# Designing an antibody Fv against a DUF1330 protein

The target is a DUF1330 domain-containing protein from Hyphomicrobiales.

Target sequence: MHLVQILLPRADNTGRPFGREDFDRVKEDLASRFDGVTAYLQAPAEGQWQDGEQSSTDEIVIFEVMVDDVDLPDWRKRRAELERRFRQDTVIARYMPMALL

Starting Fv, with each chain numbered sequentially: VH: QVQLVQSGAEVKKPGSSVKVSCKASGGIFRNFNFGWVRQAPGQGLEWMGVITPFYGSADYPQRFQGRVTITADESTATAYMELRSLRSDDTAVYYCARWALPSPKRKKKIYWGQGTLVTVSS VL: DIQMTQSPSSLSASVGDRVTITCRASDMIDMYLNWYQHKPGEAPKLLIYSASTLATGVPSRFSGSGSGTDFTLTINNLQPEDFATYYCQQYVDDDRSFGGGTKVEIK

In silico complex, binder last:
């Protein structure tokens, strides 16, 4: 069993935040293909010495999916779609082994 | 009931194109992947590509890049595979396949069409 | 790109035998390998995915093992319906390459 994580920026390349609708759509898309999706906000604990607005632009949204199998070409296709949708050169998608208790 | 019904056998001349259809029933069409596999007489299986209708995107093995186009029409629940610039070694049975990605609650299962024989002869 | 080499290309066995088929990848594919059964005149059938996970409806006499580059399909207690050609397939890249196949003939 694997945990797959997708890391998306909170704001576009010009610093404008993406709307809740953009992340809700990602969650809905994943939920239609998989049994469960978790999304949470991750912000750096350090590097906020500049100001509070800077700390908001460092935030990322992490989507997690538990899967029995990782179809790598399918996930690369999904990552590429997210790169286009979020106007990113690269979206981080990573996977790791896991087990349920 | 899940069924994949492919279009009928075809006889083609070298240099022409063929477009095989695969009509799917059962489930929500856009939630599945649709792949294509062929087998030439006396040969092994060859992967030809897959479409993900959810994203409207397809990917292909390098050897078929530029010669194969795989498409889907959600309104008719039909996937298509078009092979261009046909050669005699494209004579094969072409199968469509459908699957959902497995999860903690469901194991992988692939559903197949009945196969479509394409014969390329001069 | 990633080439899949199966061994043997064919074998003969009796009902009740244990059969072992190997598959080697030319590059690291971890566990991302399918095994298929293919009989003449029929569509292929998925047996094993993720190197060792049985697909829906596959008898437990089939098992898969291995990771990285070396993989094995084992058929225990071979049955008459197991006469077929078996293929491995990697799904690490877009080529999703099949092996050359192993024909299992029943004596």
């Amino acid at each position: 069993m694997h945990l797959v994580q997708i890391l998306l920026p909170r704001a576009d390349n010009t610093g404008r935040p993406f709307g809740r609708e953009d992340f809700d759509r990602v969650k809905e898309d994943l939920a239609s293909r998989f049994d469960g999706v978790t999304a949470y906000l991750q912000a750096p604990a350090e590097g906020q010495w500049q100001d509070g607005e800077q700390s908001s632009t460092d935030e990322i949204v992490i989507f997690e999916v538990m899967v029995d199998d990782v179809d790598l070409p399918d996930w690369r296709k999904r990552r590429a779609e997210l790169e286009r949708r979020f106007r990113q050169d690269t979206v981080i998608a990573r996977y790791m082994p896991m087990a349920l208790l | 009931q899940v069924q994949l019904v492919q279009s009928g056998a075809e006889v083609k001349k070298p240099g022409s194109s063929v477009k095989v259809s695969c009509k799917a029933s059962g489930g929500i069409f856009r939630n599945f992947n649709f792949g294509w596999v062929r087998q030439a007489p006396g040969q092994g299986l060859e992967w030809m590509g897959v479409i993900t209708p959810f994203y409207g995107s397809a990917d292909y093995p390098q050897r078929f890049q530029g010669r194969v186009t795989i498409t889907a029409d959600e309104s008719t629940a039909t996937a298509y595979m078009e092979l261009r610039s046909l050669r005699s070694d494209d004579t094969a049975v072409y199968y469509c396949a459908r699957w959902a990605l497995p999860s903690p609650k469901r194991k992988k299962k692939i559903y197949w069409g009945q196969g479509t024989l394409v014969t390329v002869s001069s | 790109d990633i080439q899949m080499t199966q061994s043997p290309s064919s074998l003969s066995a009796s009902v009740g035998d244990r059969v072992t088929i190997t598959c080697r990848a030319s590059d690291m594919i971890d566990m991302y390998l399918n095994w298929y059964q293919h009989k003449p005149g029929e569509a292929p059938k998925l047996l094993i995915y993720s190197a060792s996970t049985l697909a829906t409806g596959v008898p437990s006499r089939f098992s898969g093992s291995g990771s990285g580059t070396d993989f094995t399909l084992t058929i225990n207690n071979l049955q008459p319906e197991d006469f077929a050609t078996y293929y491995c397939q990697q799904y690490v890249d877009d080529d999703r390459s099949f092996g050359g196949g192993t024909k299992v003939e029943i004596k």

All structures and binding effects described here are computed, not measured.

## Variant 1: VH N33Y, VL Y49S

With VH N33Y and VL Y49S, predicted affinity is far lower than for the starting design. (Binder residues carry a VH or VL label; unlabelled residues are the target's.) Originally, VH Asn33 in CDR-H1 hydrogen-bonds to Arg33, while framework residue VL Tyr49 hydrogen-bonds to Asp68 and rests against Asp69. The variant has no reliable modelled pose, so whether the added bulk or the lost ring is responsible remains unclear. The starting design stays the running best.

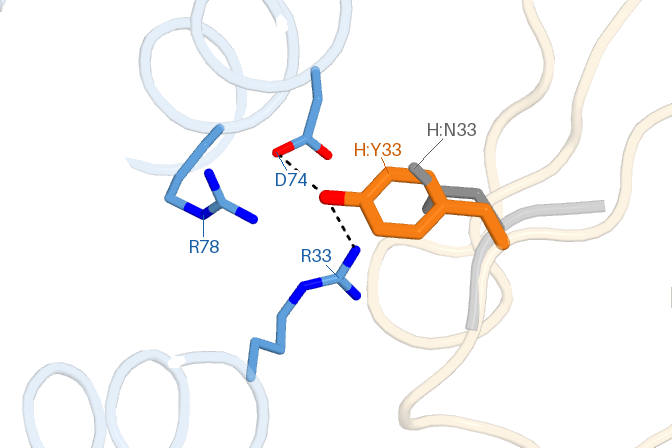
VH N33Y near target Arg33, Asp74 and Arg78, with the old side chain gray, the new one orange and target residues blue. Throughout, dashed lines are the polar contacts of just the one model drawn; the text goes by what most predictions agree on, which may be fewer bonds.

## Variant 2: VH L101P, VL D93S

The VH L101P, VL D93S variant is expected to be a stronger binder. In CDR-H3, VH Leu101 lies against Phe34 and Asp71, whereas proline meets Arg33 and Phe34. VH Lys107 also gains a salt bridge to Asp68. Proline restricts the backbone and may settle the loop, although VL position 93, which only grazes the target before and after, could contribute indirectly. Both mutations enter the running best.

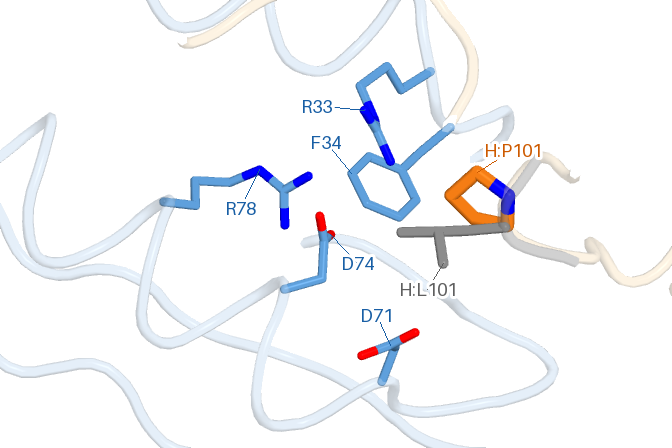
VH L101P among target Arg33, Phe34, Asp71, Asp74 and Arg78.

## Variant 3: VH Y55F/P101L

VH Y55F/P101L lowers predicted affinity. In CDR-H2, VH Tyr55 hydrogen-bonds to Arg78 and packs against both it and Glu81. Phenylalanine, lacking the hydroxyl, keeps only the Arg78 packing. Restoring VH Leu101 adds contact with Asp74, but the salt bridge from VH Lys107 disappears. Either mutation could explain the decline, and neither is kept.

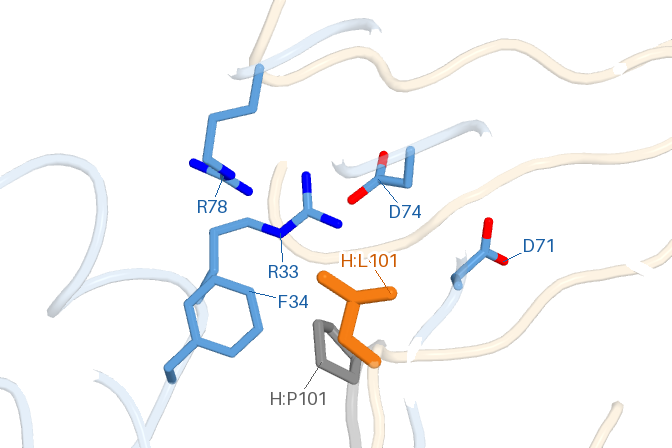
VH P101L with target Arg33, Phe34, Asp71, Asp74 and Arg78.

## Variant 4: VH Y55L, VL V92I

Combining VH Y55L with VL V92I gives what is expected to be a weaker binder. VH Leu55 touches Lys77, Arg78 and Glu81 but cannot supply tyrosine's hydrogen bond. In CDR-L3, VL Ile92 reproduces valine's contacts with Leu72 and Arg76, while CDR-L1 loses its hold on His2. The missing hydroxyl is again a plausible cause, though not an isolated one. Variant 2 remains the running best.

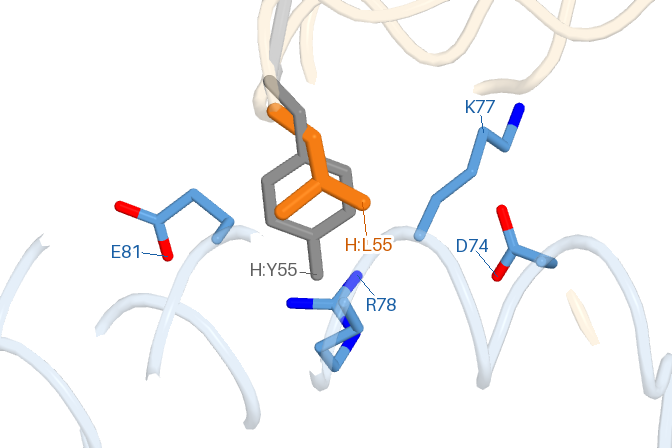
VH Y55L beside target Asp74, Lys77, Arg78 and Glu81.

## Variant 5: VH P104Y, VL Y32F

Predicted affinity is higher with VH P104Y and VL Y32F. VH Pro104 touches only Met1; tyrosine also reaches Asp35 and Met66 and forms a backbone-to-backbone hydrogen bond with the latter. In CDR-L1, VL Phe32 gives up tyrosine's contacts with His2 but stays against Val70, Leu72 and Tyr95, a largely nonpolar patch suited to a plain ring. The wider reach of CDR-H3 may outweigh that loss. Both mutations are carried forward.

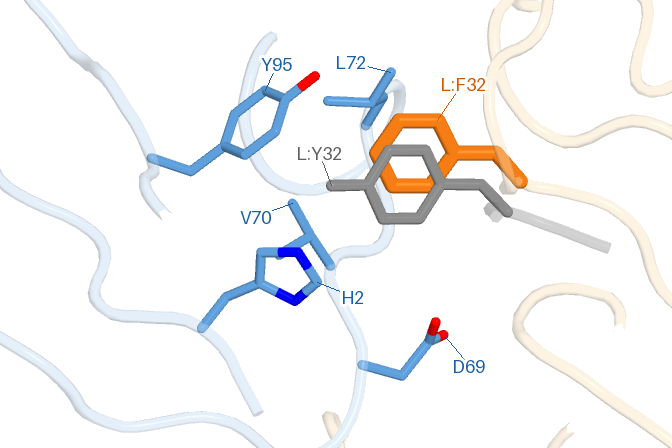
VL Y32F with target His2, Asp69, Val70, Leu72 and Tyr95.

## Variant 6: VH I51P, VL V92D

For VH I51P with VL V92D, predicted affinity is lower. VL Asp92 trades valine's packing against Leu72 for a salt bridge with Arg76. VH Ile51 scarcely reaches the target, yet with proline there, neighbouring VH Thr52 loses its hydrogen bond and packing with Lys77. Proline may distort CDR-H2 by more than the new charge pair can repay. The pair is discarded.

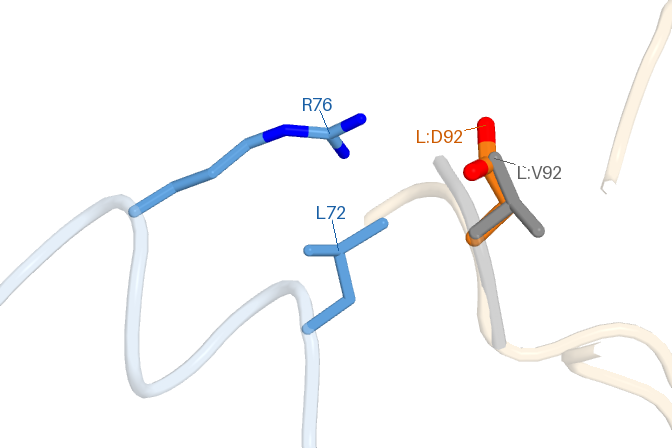
VL V92D next to target Leu72 and Arg76.

## Variant 7: VH V50Y/S103R

VH V50Y/S103R is expected to bind more weakly. VH Tyr50 packs against Lys77, which valine only brushes. VH Ser103 fits against Phe34 and Asp35, hydrogen-bonds to Asp35 and pairs its backbone with that of Asp68. Arginine makes a salt bridge to Asp35 but loses the Phe34 and Asp68 contacts, while VH Arg106 loses its own bridge to Asp35. The long side chain may simply displace existing interactions. Variant 5 stays the running best.

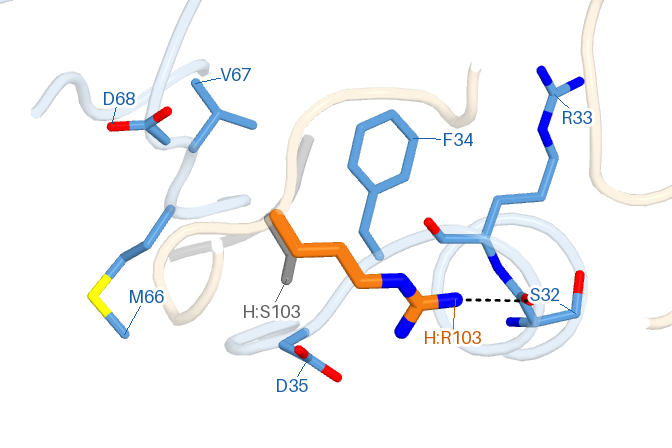
VH S103R with target Ser32 to Asp35 and Met66 to Asp68.

## Variant 8: VH A100E, VL D30E/V92Y

VH A100E together with VL D30E/V92Y raises predicted affinity. In CDR-L1, VL Asp30 hardly reaches Tyr95, but glutamate, one methylene longer, hydrogen-bonds to it. VL Tyr92 retains valine's packing against Leu72 and backbone hydrogen bond to Arg76. VH position 100 makes no consistent contact as either residue. The new bond offers the most visible explanation, but the three effects cannot be separated. All three mutations join the running best.

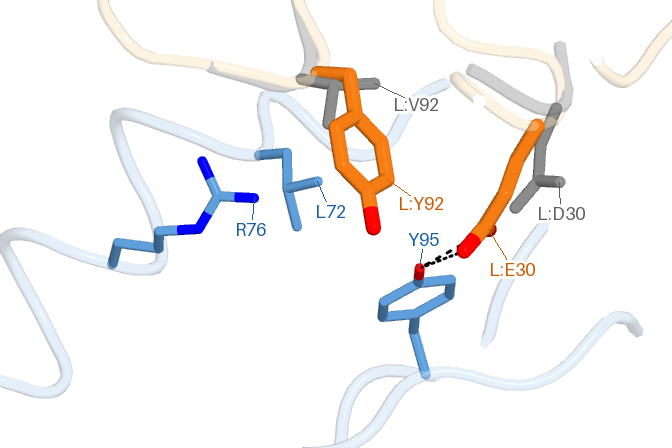
VL D30E/V92Y with target Leu72, Arg76 and Tyr95.

## Variant 9: VH S103N, VL F32M

A weaker binder is expected from VH S103N with VL F32M. VH Asn103 keeps serine's hydrogen bond to Asp35 but loses the Phe34 packing and the backbone pairing with Asp68. VH Arg106 and VH Lys108 also lose hydrogen bonds. Since VL Met32 touches the same residues as phenylalanine, the contacts suggest that even a modest enlargement at VH position 103 unsettles CDR-H3. Neither mutation is retained.

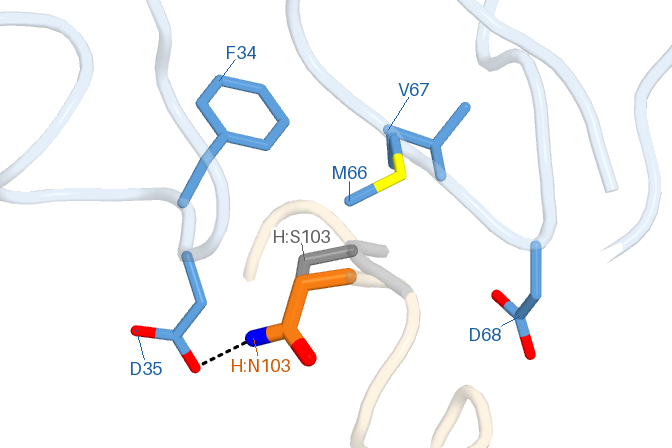
VH S103N among target Phe34, Asp35, Met66, Val67 and Asp68.

## Variant 10: VH F54R, VL S93V

Predicted affinity falls sharply with VH F54R and VL S93V. In CDR-H2, VH Phe54 lies against Asp29 and Arg33. Arginine gains a salt bridge to Asp29 and a hydrogen bond to Ser32, but brings positive charge close to Arg33, where repulsion may outweigh those gains. VL Val93, like serine, only skims the target, although adjacent VL Asp94 loses its salt bridge to Arg76. The running best is unchanged.

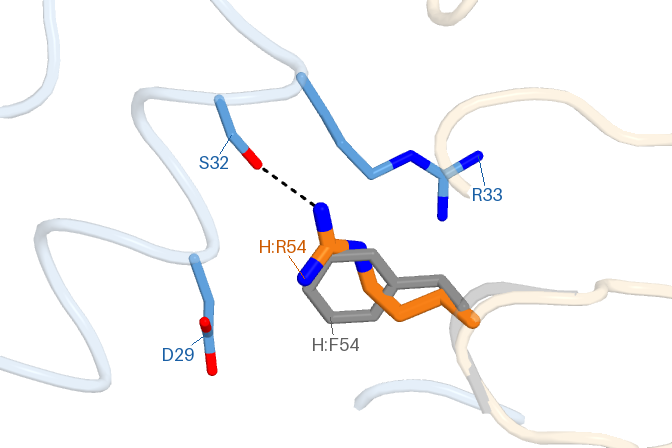
VH F54R facing target Asp29, Ser32 and Arg33.

## Variant 11: VL M31T/Y92W

VL M31T/Y92W leaves predicted affinity about the same. The shorter VL Thr31 loses methionine's contact with His2, while VL Trp92 preserves tyrosine's contacts with Leu72 and Arg76. Unless the effects cancel, the His2 contact matters little and VL position 92 has room for a larger ring. Variant 8 remains the running best.

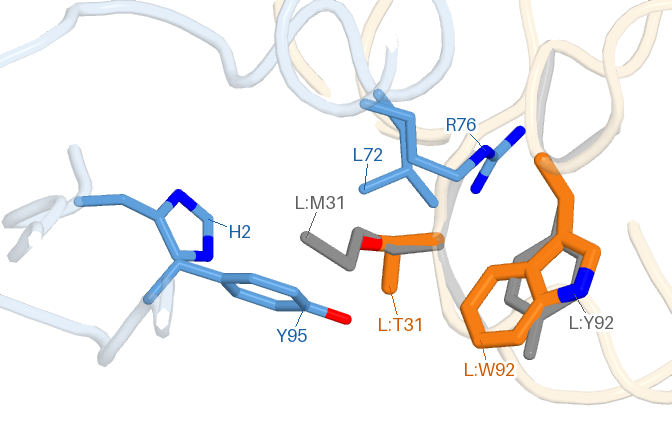
VL M31T/Y92W with target His2, Leu72, Arg76 and Tyr95.

## Variant 12: VH F54L, VL Y49E

The VH F54L, VL Y49E variant is expected to be a much weaker binder. VH Leu54 still touches Asp29 and Arg33, though without phenylalanine's flat face. VL Glu49 loses tyrosine's hydrogen bond to Asp68 and places a negative charge beside Asp69. VH Ser103 and VH Lys108 also lose their bonds to this acidic pair. Repulsion is a likely cause, but the missing ring at VH position 54 may matter too. Both mutations are dropped.

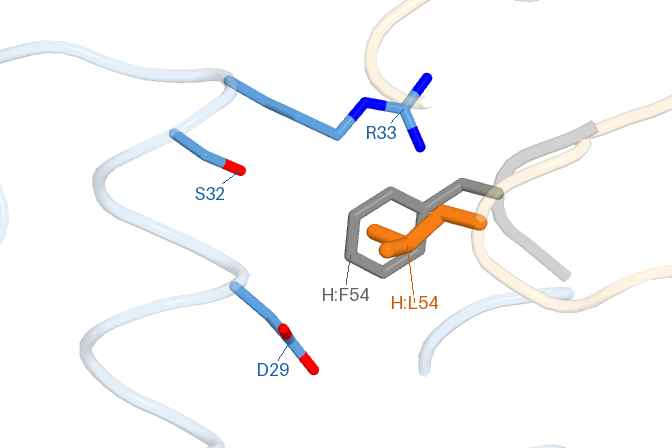
VH F54L beside target Asp29, Ser32 and Arg33.

## Variant 13: VH P101Y/Y104L

With VH P101Y/Y104L, predicted affinity is essentially unchanged. VH Tyr101 keeps proline's contacts and extends to Asp71 and Asp74, hydrogen-bonding to the latter. VH Leu104 still touches Met66 but loses tyrosine's backbone bond to it and its packing against Met1 and Leu100. Gains and losses may balance. The VH Tyr55 hydrogen bond to Arg78 also disappears, suggesting that it is not indispensable. The running best stands.

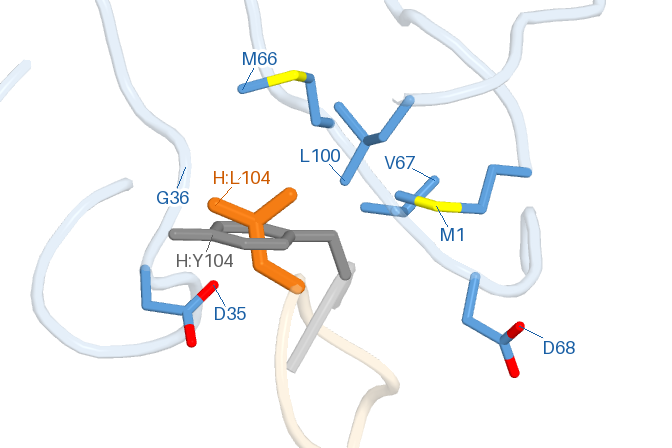
VH Y104L with target Met1, Asp35, Gly36, Met66, Val67, Asp68 and Leu100.

## Variant 14: VH P101D, VL Y92A

VH P101D with VL Y92A is expected to bind about as well as the running best. Replacing proline with aspartate adds salt bridges to Arg33 and Arg78, but also puts like charge near Asp74. VL Ala92 loses the Leu72 packing while keeping the Arg76 hydrogen bond, which needs only the backbone. Favourable and unfavourable changes appear to offset one another, and neither mutation is adopted.

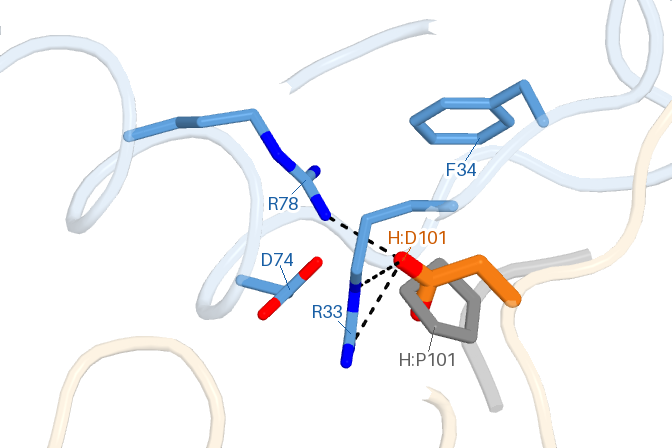
VH P101D among target Arg33, Phe34, Asp74 and Arg78.

## Variant 15: VH T52V/G56D/K105R

Little changes in predicted affinity with VH T52V/G56D/K105R. VH Val52, similar in shape to threonine, keeps the packing against Lys77 without the hydrogen bond. VH position 56 has no lasting target contact before or after, and VH Arg105 rests against Asp35 as lysine does. The threonine hydroxyl therefore seems dispensable in this setting. Variant 8 is retained.

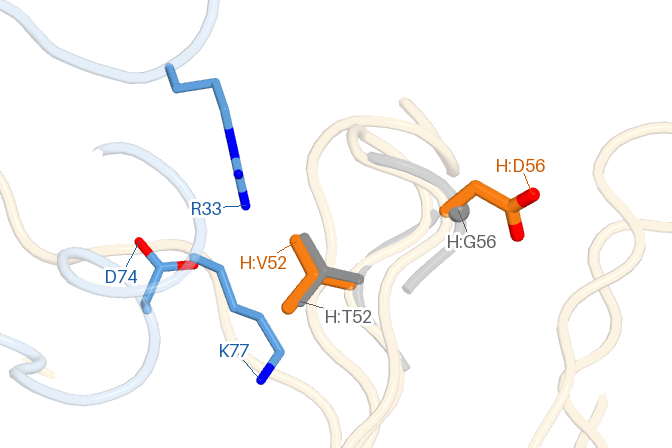
VH T52V/G56D near target Arg33, Asp74 and Lys77.

## Variant 16: VH Y55R/S103D

VH Y55R/S103D has a far lower predicted affinity. The Fv adopts a different pose, in which VH Arg55 merely brushes Asp89 and VH Asp103 grazes Asp58. In the previous pose, the arginine would sit near Arg78 and the aspartate near Asp35 and Asp68. Like-charge repulsion at either site could explain the move. Neither mutation is kept.

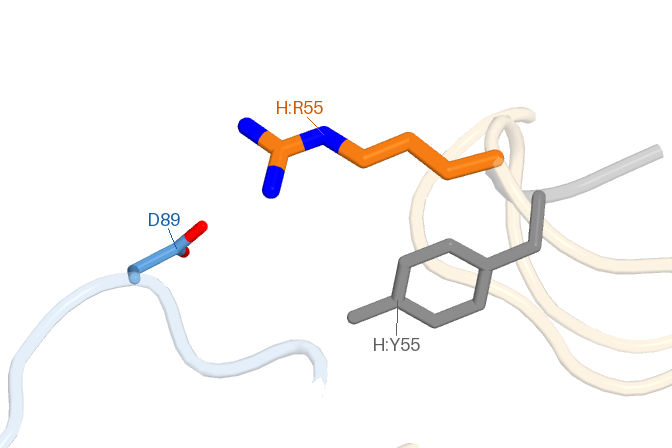
VH Y55R near target Asp89, with the old binder superimposed on the new pose.

## The resulting design

Variant 8 is the best overall, carrying VH A100E/L101P/P104Y and VL D30E/Y32F/V92Y/D93S. Its interface is modelled with confidence, and its predicted affinity is far higher than that of the starting design.

Final sequence: VH: QVQLVQSGAEVKKPGSSVKVSCKASGGIFRNFNFGWVRQAPGQGLEWMGVITPFYGSADYPQRFQGRVTITADESTATAYMELRSLRSDDTAVYYCARWEPPSYKRKKKIYWGQGTLVTVSS VL: DIQMTQSPSSLSASVGDRVTITCRASDMIEMFLNWYQHKPGEAPKLLIYSASTLATGVPSRFSGSGSGTDFTLTINNLQPEDFATYYCQQYYSDDRSFGGGTKVEIK

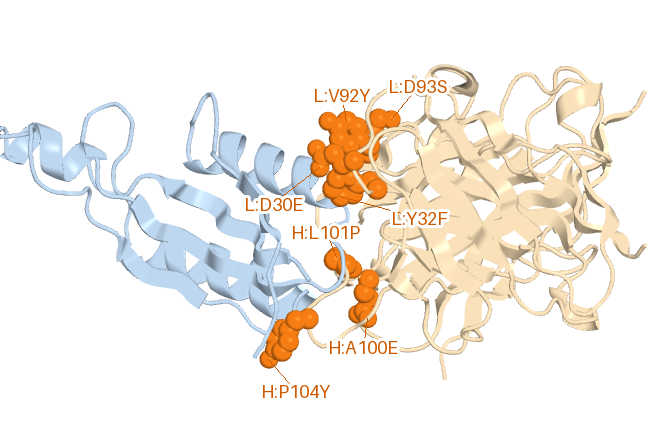
The final complex, with the target pale blue, the binder pale orange and side chains that differ from the start as orange spheres.

## What the predictions favor

Because mutations are always combined, preferences at single positions are inferences. At the centre, the predictions favor a small, polar VH Ser103, which bonds to Asp35 while its backbone pairs with Asp68. Beside it, VH Pro101 and VH Tyr104 cover Phe34 and Met66, although other combinations fare similarly. The acidic stretch of Asp68, Asp69 and Asp71 suits hydrogen-bond donors and positive charges: VL Tyr49, VL Tyr91, VH Lys108 and VL Arg96.

The target's charged helical surfaces favor rings, with VH Phe54 against Arg33 and VH Tyr55 against Arg78 and Glu81. VL Phe32 suits the nonpolar patch of Val70, Leu72 and Tyr95, and VL Glu30 is long enough to hydrogen-bond to Tyr95. VL position 92 appears to accept a range of uncharged side chains.

The predictions argue against enlarging or charging VH position 103, removing the rings at VH positions 54 and 55 or VL position 49, and putting proline at VH position 51. A new salt bridge is no guarantee of higher predicted affinity on this densely charged surface, especially if it brings like charges together or displaces backbone hydrogen bonds.